User: The target is a DUF3887 domain-containing protein from Actinomycetes: MAPVSTDKLPEISDKLIRHISQGEEAEAVEMLDPHVREDLPWSVIVDVWTSILTDFGELQEITDQTIVPIKGDRNAASASEALSTKSTGTSVVVSTLNHEAGELMSRIAVSREGTVVGVLFLTPDATDYPF

The starting binder is this nanobody: QVQLVESGGGLVQAGGSLRLSCAASGFKFSLYAMAWFRRAPGKEREFVAAIYPSGPTTYYTDSVKGRFTISRDHAKNTVSLQMNSLRPEDTAVYYCARSRYEAGLLPKELEYYWGQGTRVTVSA

Structure prediction before any mutation:
């Protein structure tokens, strides 16, 4: 099977974030790699997103997307375990999330097959993250 | 600067209760998972409880389930551990901890920053 096209990576990132923001559990979970689904229950995703809504308000727009390859040299025995079999060909979509009361950075790791293998929501000034 | 200041430790008889508190500052509290760890005399530090950023999702080590309750207060930037039905084996220094990464949906969170700890002694 051919690797997912780089052109489709921003769409995958946008879809996941919008499904999470709209509470669309089945749609969001289906985008996750099967290994990630077992380890990352929807209740955790909702808990994190609820805190974002409390502090930043509703998501209004996703902008400024860039695509970077995932680095193999993370300080990351822990992160490396989570991503070890998927790091070859994995790309990270970095986006700005514009909320009512501020902005966040998202980092969405997408495997060569087009499945999501990692999700982070960070403040824009974050400098320490596993991918 | 990240600061985690624990309080509420002390001496209590078995069967008693204590409530530990942790005042957090120097970071966006609402974006981090928080936890309690403990270190008993002669033992390694062990995980006790964790709470995810908005609060409904919690985890406990098996030996404290049903007896301990972790909670957080976003208005006060505090994390609490209500400890009921205390036993001598709960004797330890208890550490408040913050996850290393903010708002991460990692399958497993393995790294934390710890405070200085508060001592709990449970007498027979």
């Amino acid at each position: 099977m051919a690797p997912v096209s780089t052109d489709k990576l921003p769409e995958i990132s946008d879809k996941l974030i919008r499904h999470i923001s709209q509470g669309e559990e089945a749609e969001a979970v289906e985008m996750l790699d099967p290994h990630v689904r077992e380890d990352l229950p929807w209740s955790v995703i909702v808990d994190v997103w609820t805190s974002i809504l409390t502090d930043f308000g509703e998501l209004q727009e996703i902008t400024d997307q860039t695509i970077v390859p995932i680095k193999g040299d993370r300080n990351a025995a822990s992160a490396s375990e989570a991503l070890s079999t998927k790091s070859t060909g994995t790309s990270v979509v970095v986006s700005t999330l514009n909320h009512e009361a501020g902005e966040l950075m998202s980092r969405i790791a997408v495997s060569r097959e087009g499945t999501v293998v990692g999700v982070l929501f960070l403040t824009p000034d974050a400098t320490d993250y596993p991918f | 600067q990240v600061q985690l200041v624990e309080s509420g430790g002390g001496l209590v008889q078995a069967g008693g209760s204590l409530r530990l508190s942790c005042a957090a500052s120097g970071f966006k509290f609402s974006l981090y998972a928080m936890a309690w760890f403990r270190r008993a005399p002669g033992k390694e530090r062990e995980f006790v409880a964790a709470i995810y950023p908005s609060g409904p999702t919690t985890y406990y080590t098996d030996s404290v389930k049903g007896r301990f309750t972790i909670s957080r207060d976003h208005a006060k930037n505090t994390v609490s551990l209500q400890m009921n039905s205390l036993r001598p084996e709960d004797t330890a220094v208890y550490y408040c901890a913050r996850s290393r990464y903010e708002a991460g949906l990692l399958p497993k969170e393995l790294e934390y920053y710890w405070g200085q700890g508060t001592r709990v002694t449970v007498s027979a």

Where do they meet?

Expert: The binder's CDR1 and CDR2 loops lie along a target helix spanning V44 to F56. CDR3 also reaches the target's strand around F121 and the loop from T123 to P130. Numbering is sequential along each chain and follows no antibody scheme. All structures and outcomes here are computed rather than measured, so real binding may differ.

User: Binder S54 in CDR2 hydrogen-bonds to target D47 and rests against T50 and S51. Identify the predicted impact of S54->R on binding strength.

Expert: Predicted binding strength decreases sharply, and the binder has no reliable placement. Arginine is probably too bulky for a position this close to the helix. S54 stays.

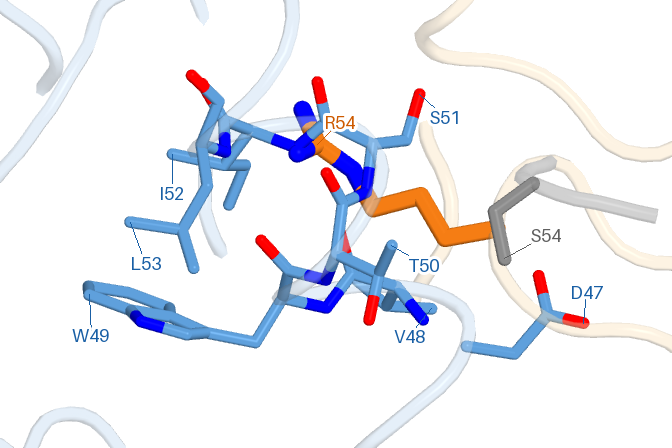
S54->R laid onto the parent's pose, with the old side chain gray, the new one orange and target residues, including D47, T50 and S51, blue. Each close-up shows one of several predicted models, with close polar atoms joined by dashes; the text goes by what most predictions agree on, which may be fewer bonds.

User: Binder Y59 in CDR2 only grazes target P41 and V44. What's the expected effect of Y59->I on binding?

Expert: Neutral. Isoleucine makes no lasting target contact, suggesting that the ring contributes little here. The parent sequence is unchanged.

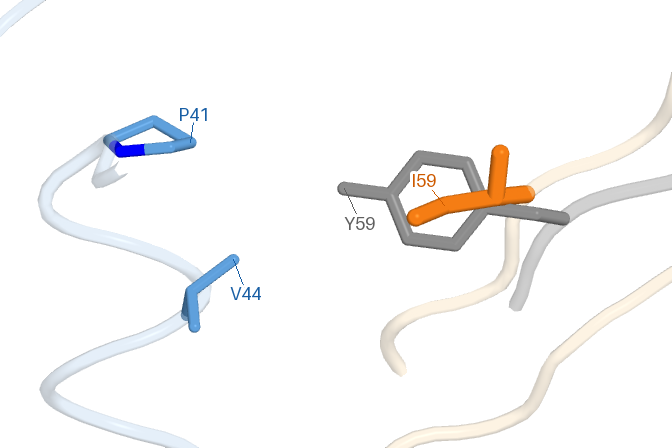
Y59->I beside target P41 and V44.

User: Returning to binder S54 and its hydrogen bonds with target D47, is the S54->N variant predicted to be a stronger binder?

Expert: No, it's predicted to be weaker, and its position on the target is uncertain. Asparagine can also hydrogen-bond, so serine's small size and hydroxyl geometry probably matter. Serine is kept.

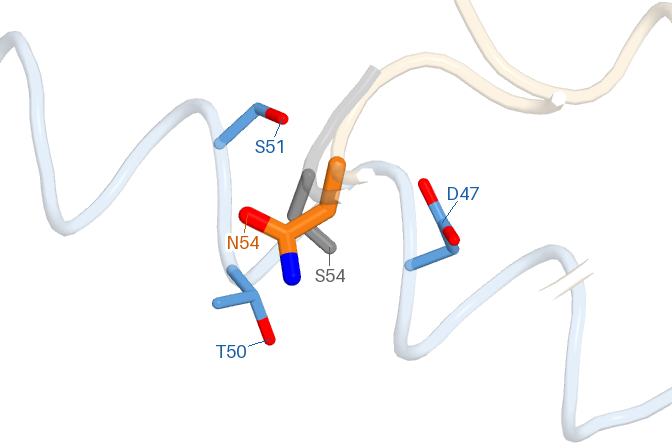
S54->N with target D47, T50 and S51.

User: Binder L31 in CDR1 leans against target F56. Does L31->T strengthen the binder's modelled hold?

Expert: No, modelled binding gets much weaker, and no dependable arrangement emerges. The shorter, more polar threonine may be unable to replace leucine's hydrophobic contact. L31 remains.

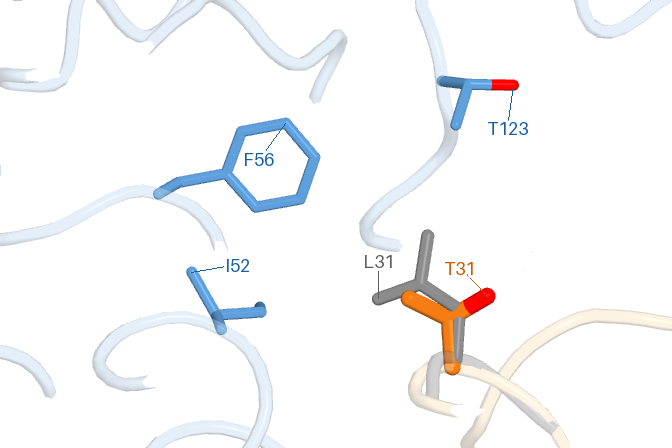
L31->T laid onto the parent's pose, near target I52, F56 and T123.

User: Binder P56 in CDR2 just brushes target D47. State how P56->S alters the predicted interaction.

Expert: The predicted interaction is enhanced, and this design becomes the parent sequence. S56 hydrogen-bonds to target D47 through both backbone and side chain. Proline has neither an amide hydrogen nor a hydroxyl to offer a carboxylate, which likely explains the gain. Elsewhere, binder S30 settles against target D55, binder L31 leaves target F56, and binder S54 and G55 each lose a hydrogen bond to D47.

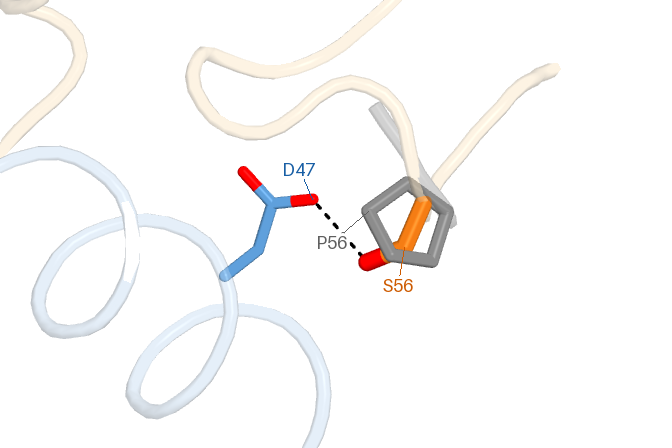
P56->S next to target D47.

User: Binder G55 now has only slight contact with target D47. Identify the impact of G55->R on computed binding strength.

Expert: Computed binding strength decreases greatly, leaving no trustworthy pose. This CDR2 turn may need backbone angles that glycine adopts most easily. The mutation is dropped.

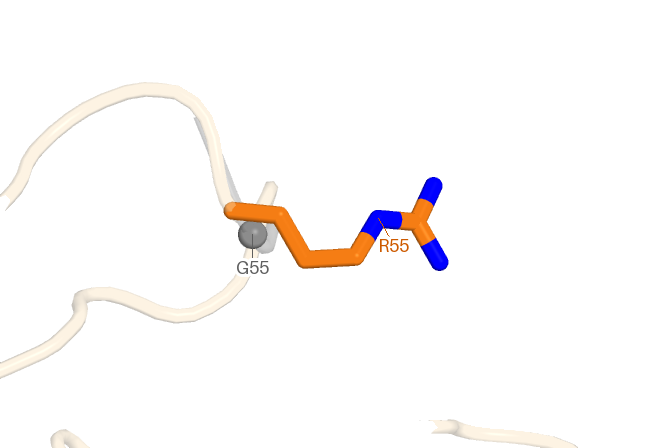
G55->R, with no target residue close enough to be drawn.

User: Binder G104 in CDR3 skims target V44, V48 and V119 through F121. What's the predicted effect of G104->T?

Expert: Positive, so it joins P56->S in the parent sequence. The contacts don't explain why: T104 only skims target V48, V119 and L120, and binder S30 loses its packing against target D55. Threonine might stiffen the loop.

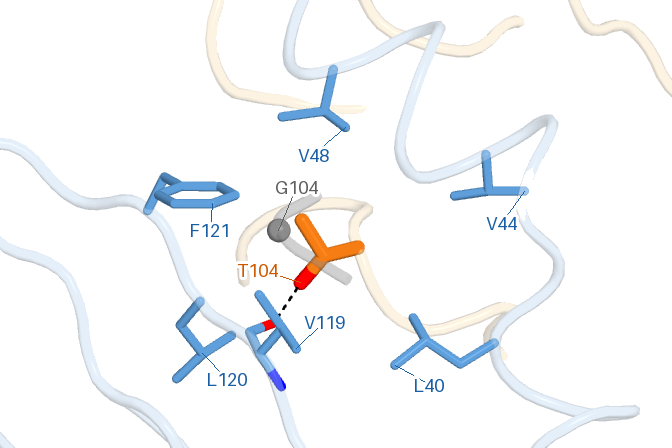
G104->T among target V44, V48, V119, L120 and F121.

User: Binder P53 in CDR2 sits against target V48. Is the P53->T variant expected to bind more strongly?

Expert: No, it's expected to be weaker, so proline stays. T53 hydrogen-bonds to target D47 and S51, and binder S54 and G55 gain backbone bonds too. These apparently cannot make up for proline's rigidity or its nonpolar contact with V48.

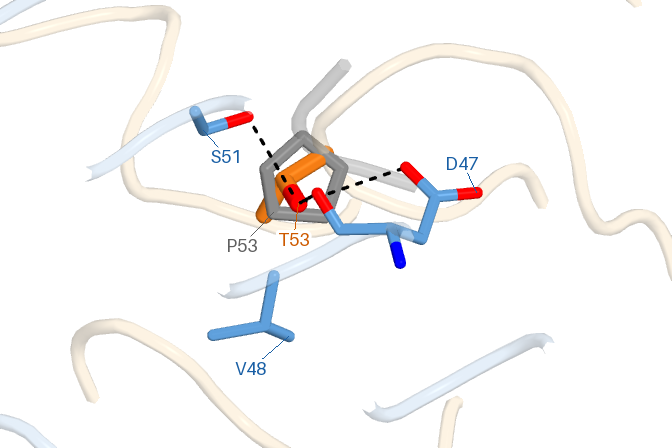
P53->T with target D47, V48 and S51.

User: Binder A103 in CDR3 now makes only glancing contact with target V48. Does A103->F strengthen the predicted hold?

Expert: Yes, it strengthens predicted binding and enters the parent sequence. F103 nestles against target V48, I52 and F121, probably covering a hydrophobic patch that alanine leaves open. Binder L31 now meets target T123, binder S54 meets target S51, and binder G55 regains its bond to target D47. Binder K28 loses its contacts with target D55 and F56, including a salt bridge.

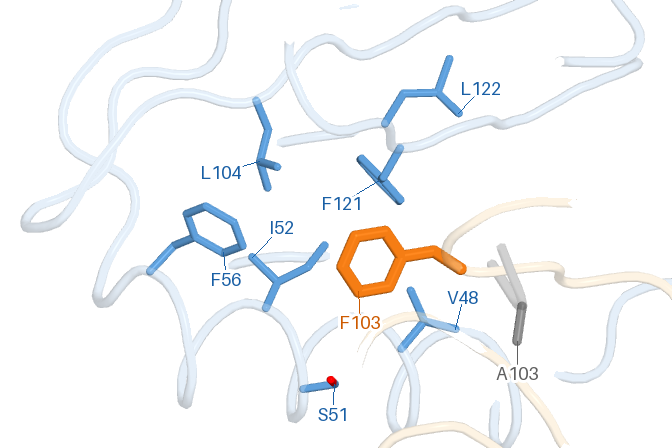
A103->F, with the old binder laid onto the new pose, among target V48, I52 and F121.

User: That leaves binder K28 in CDR1 without a consistent target partner. State how K28->A alters the modelled interaction.

Expert: The modelled interaction is diminished, so lysine is retained. A28 has no partner either. Binder T57 gains a bond to target D47 and binder F103 reaches target F56, but the contacts just gained by binder L31, S54 and G55 disappear. The cause is unclear, though lysine's charge may favor this acidic surface from a distance.

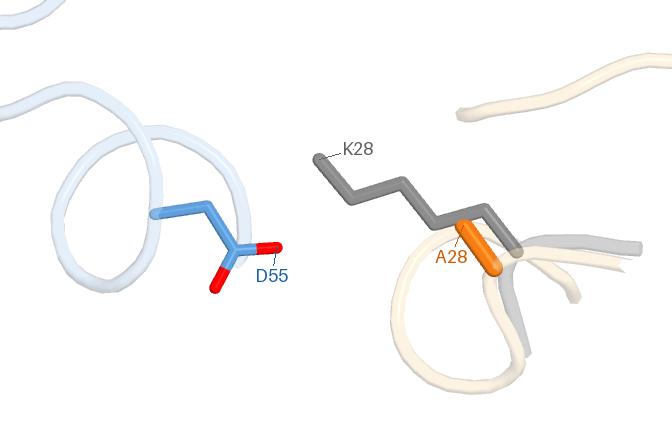
K28->A near target D55.

User: Binder R100 in CDR3 forms a salt bridge with target D128. Identify the expected impact of R100->L.

Expert: Expected binding strength decreases. Leucine finds no stable target contact, so the missing charge pair is the likely cost. R100 stays.

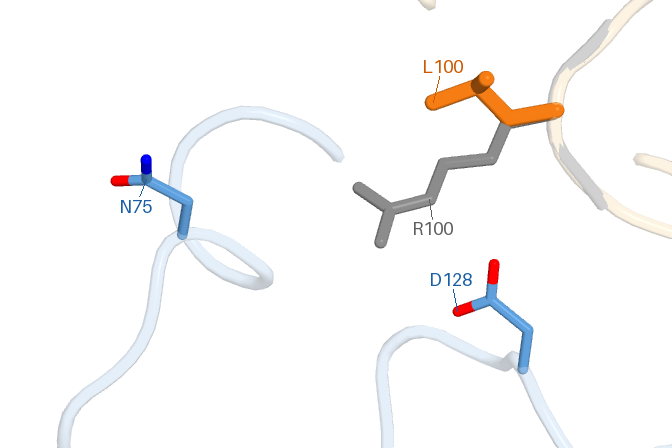
R100->L with target N75 and D128.

User: Binder E102 in CDR3 lies against target T123, hydrogen-bonding to its backbone and side chain. What's the predicted effect of E102->P?

Expert: Strongly negative, and glutamate is kept. P102 touches target L122 instead, while binder L31, S54 and T57 each lose a packing contact. Proline's side chain cannot form those hydrogen bonds and may also distort the loop.

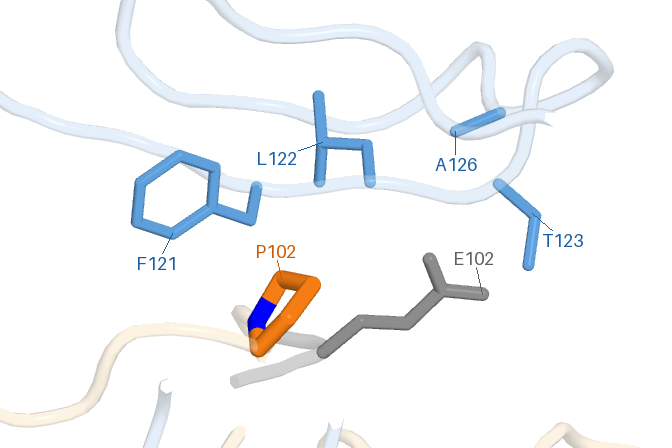
E102->P beside target F121, L122, T123 and A126.

User: Starting again from binder E102 bonded to target T123, is the E102->W variant a stronger binder in the prediction?

Expert: No, it's predicted to be far weaker and is set aside. W102 contacts target I52, L104, F121 and L122, but the binder shifts, trading contacts across all three loops. Both replacements give up the T123 hydrogen bonds, suggesting that these matter more than extra hydrophobic surface.

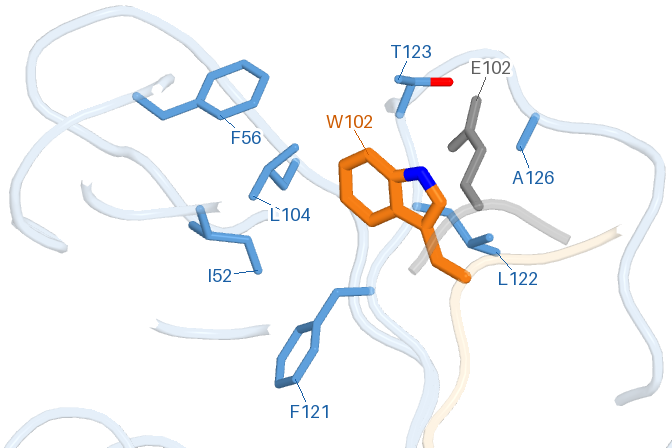
E102->W among target I52, L104, F121, L122 and T123.

User: Binder Y101 in CDR3 rests on target D128, Y129 and P130. Does Y101->F strengthen the computed hold?

Expert: No, computed binding stays roughly where it was. Phenylalanine keeps the same partners, so the ring appears to matter more than the hydroxyl. The parent sequence keeps tyrosine.

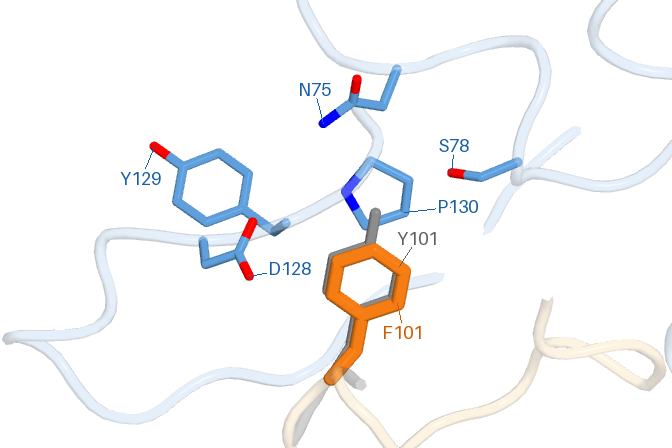
Y101->F with target D128, Y129 and P130.

User: Binder T57 in CDR2 touches target S43 and D47, bonding to the S43 backbone through its hydroxyl and to D47 through its own backbone. State how T57->L alters the predicted interaction.

Expert: The predicted interaction is diminished, so threonine remains. Leucine keeps the backbone bond to target D47 and adds contact with V44, but loses the S43 hydrogen bond. Binder P53, S54 and G55 also lose contacts, suggesting that the larger side chain unsettles CDR2.

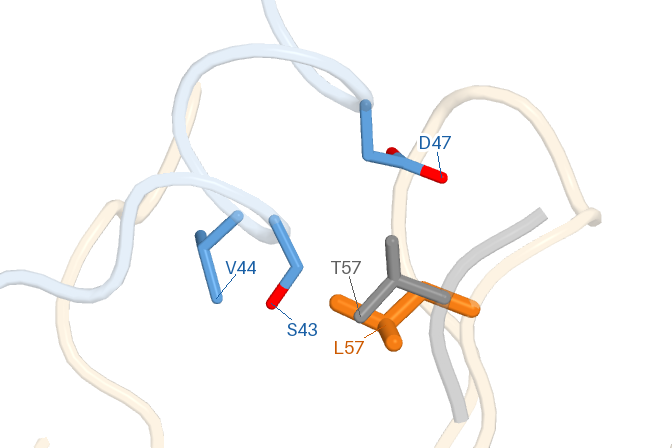
T57->L beside target S43, V44 and D47.

User: Which design comes out best overall?

Expert: The one combining P56->S, G104->T and A103->F. It is predicted to be far better than the start, with moderate confidence in its interface. Its sequence is: QVQLVESGGGLVQAGGSLRLSCAASGFKFSLYAMAWFRRAPGKEREFVAAIYPSGSTTYYTDSVKGRFTISRDHAKNTVSLQMNSLRPEDTAVYYCARSRYEFTLLPKELEYYWGQGTRVTVSA

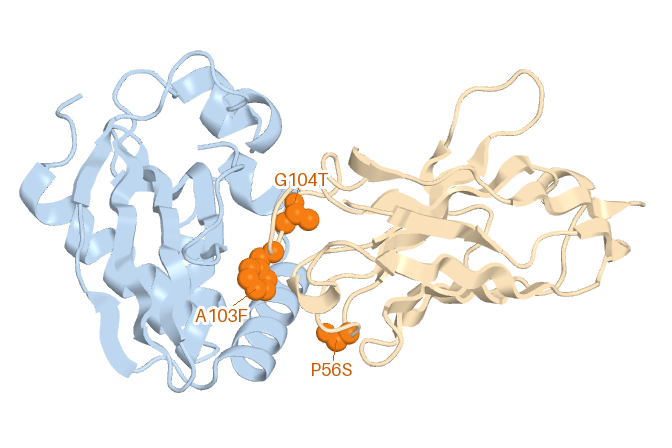
The whole final complex, with the target pale blue, the binder pale orange and the side chains that differ from the start as orange spheres.

User: What does this target want from a binder?

Expert: The predictions favor a compact CDR2 turn that surrounds target D47 with hydrogen-bond donors. That means small hydroxyl side chains at binder 54, 56 and 57 and glycine at 55, with proline at 53 against target V48.

In CDR3, they favor arginine at 100 for target D128, an aromatic ring at 101 against target D128 to P130, and glutamate at 102 for target T123. Phenylalanine at 103 covers target V48, I52 and F121, and threonine is preferred to glycine at 104. Binder L105 and Y52 also cover the helix in the model, though neither is varied. In CDR1, leucine at 31 and lysine at 28 fare better than their replacements.

The predictions disfavor larger side chains at binder 54, 55 and 57, and nonpolar replacements for the charged residues at 100 and 102, even when those replacements make new contacts.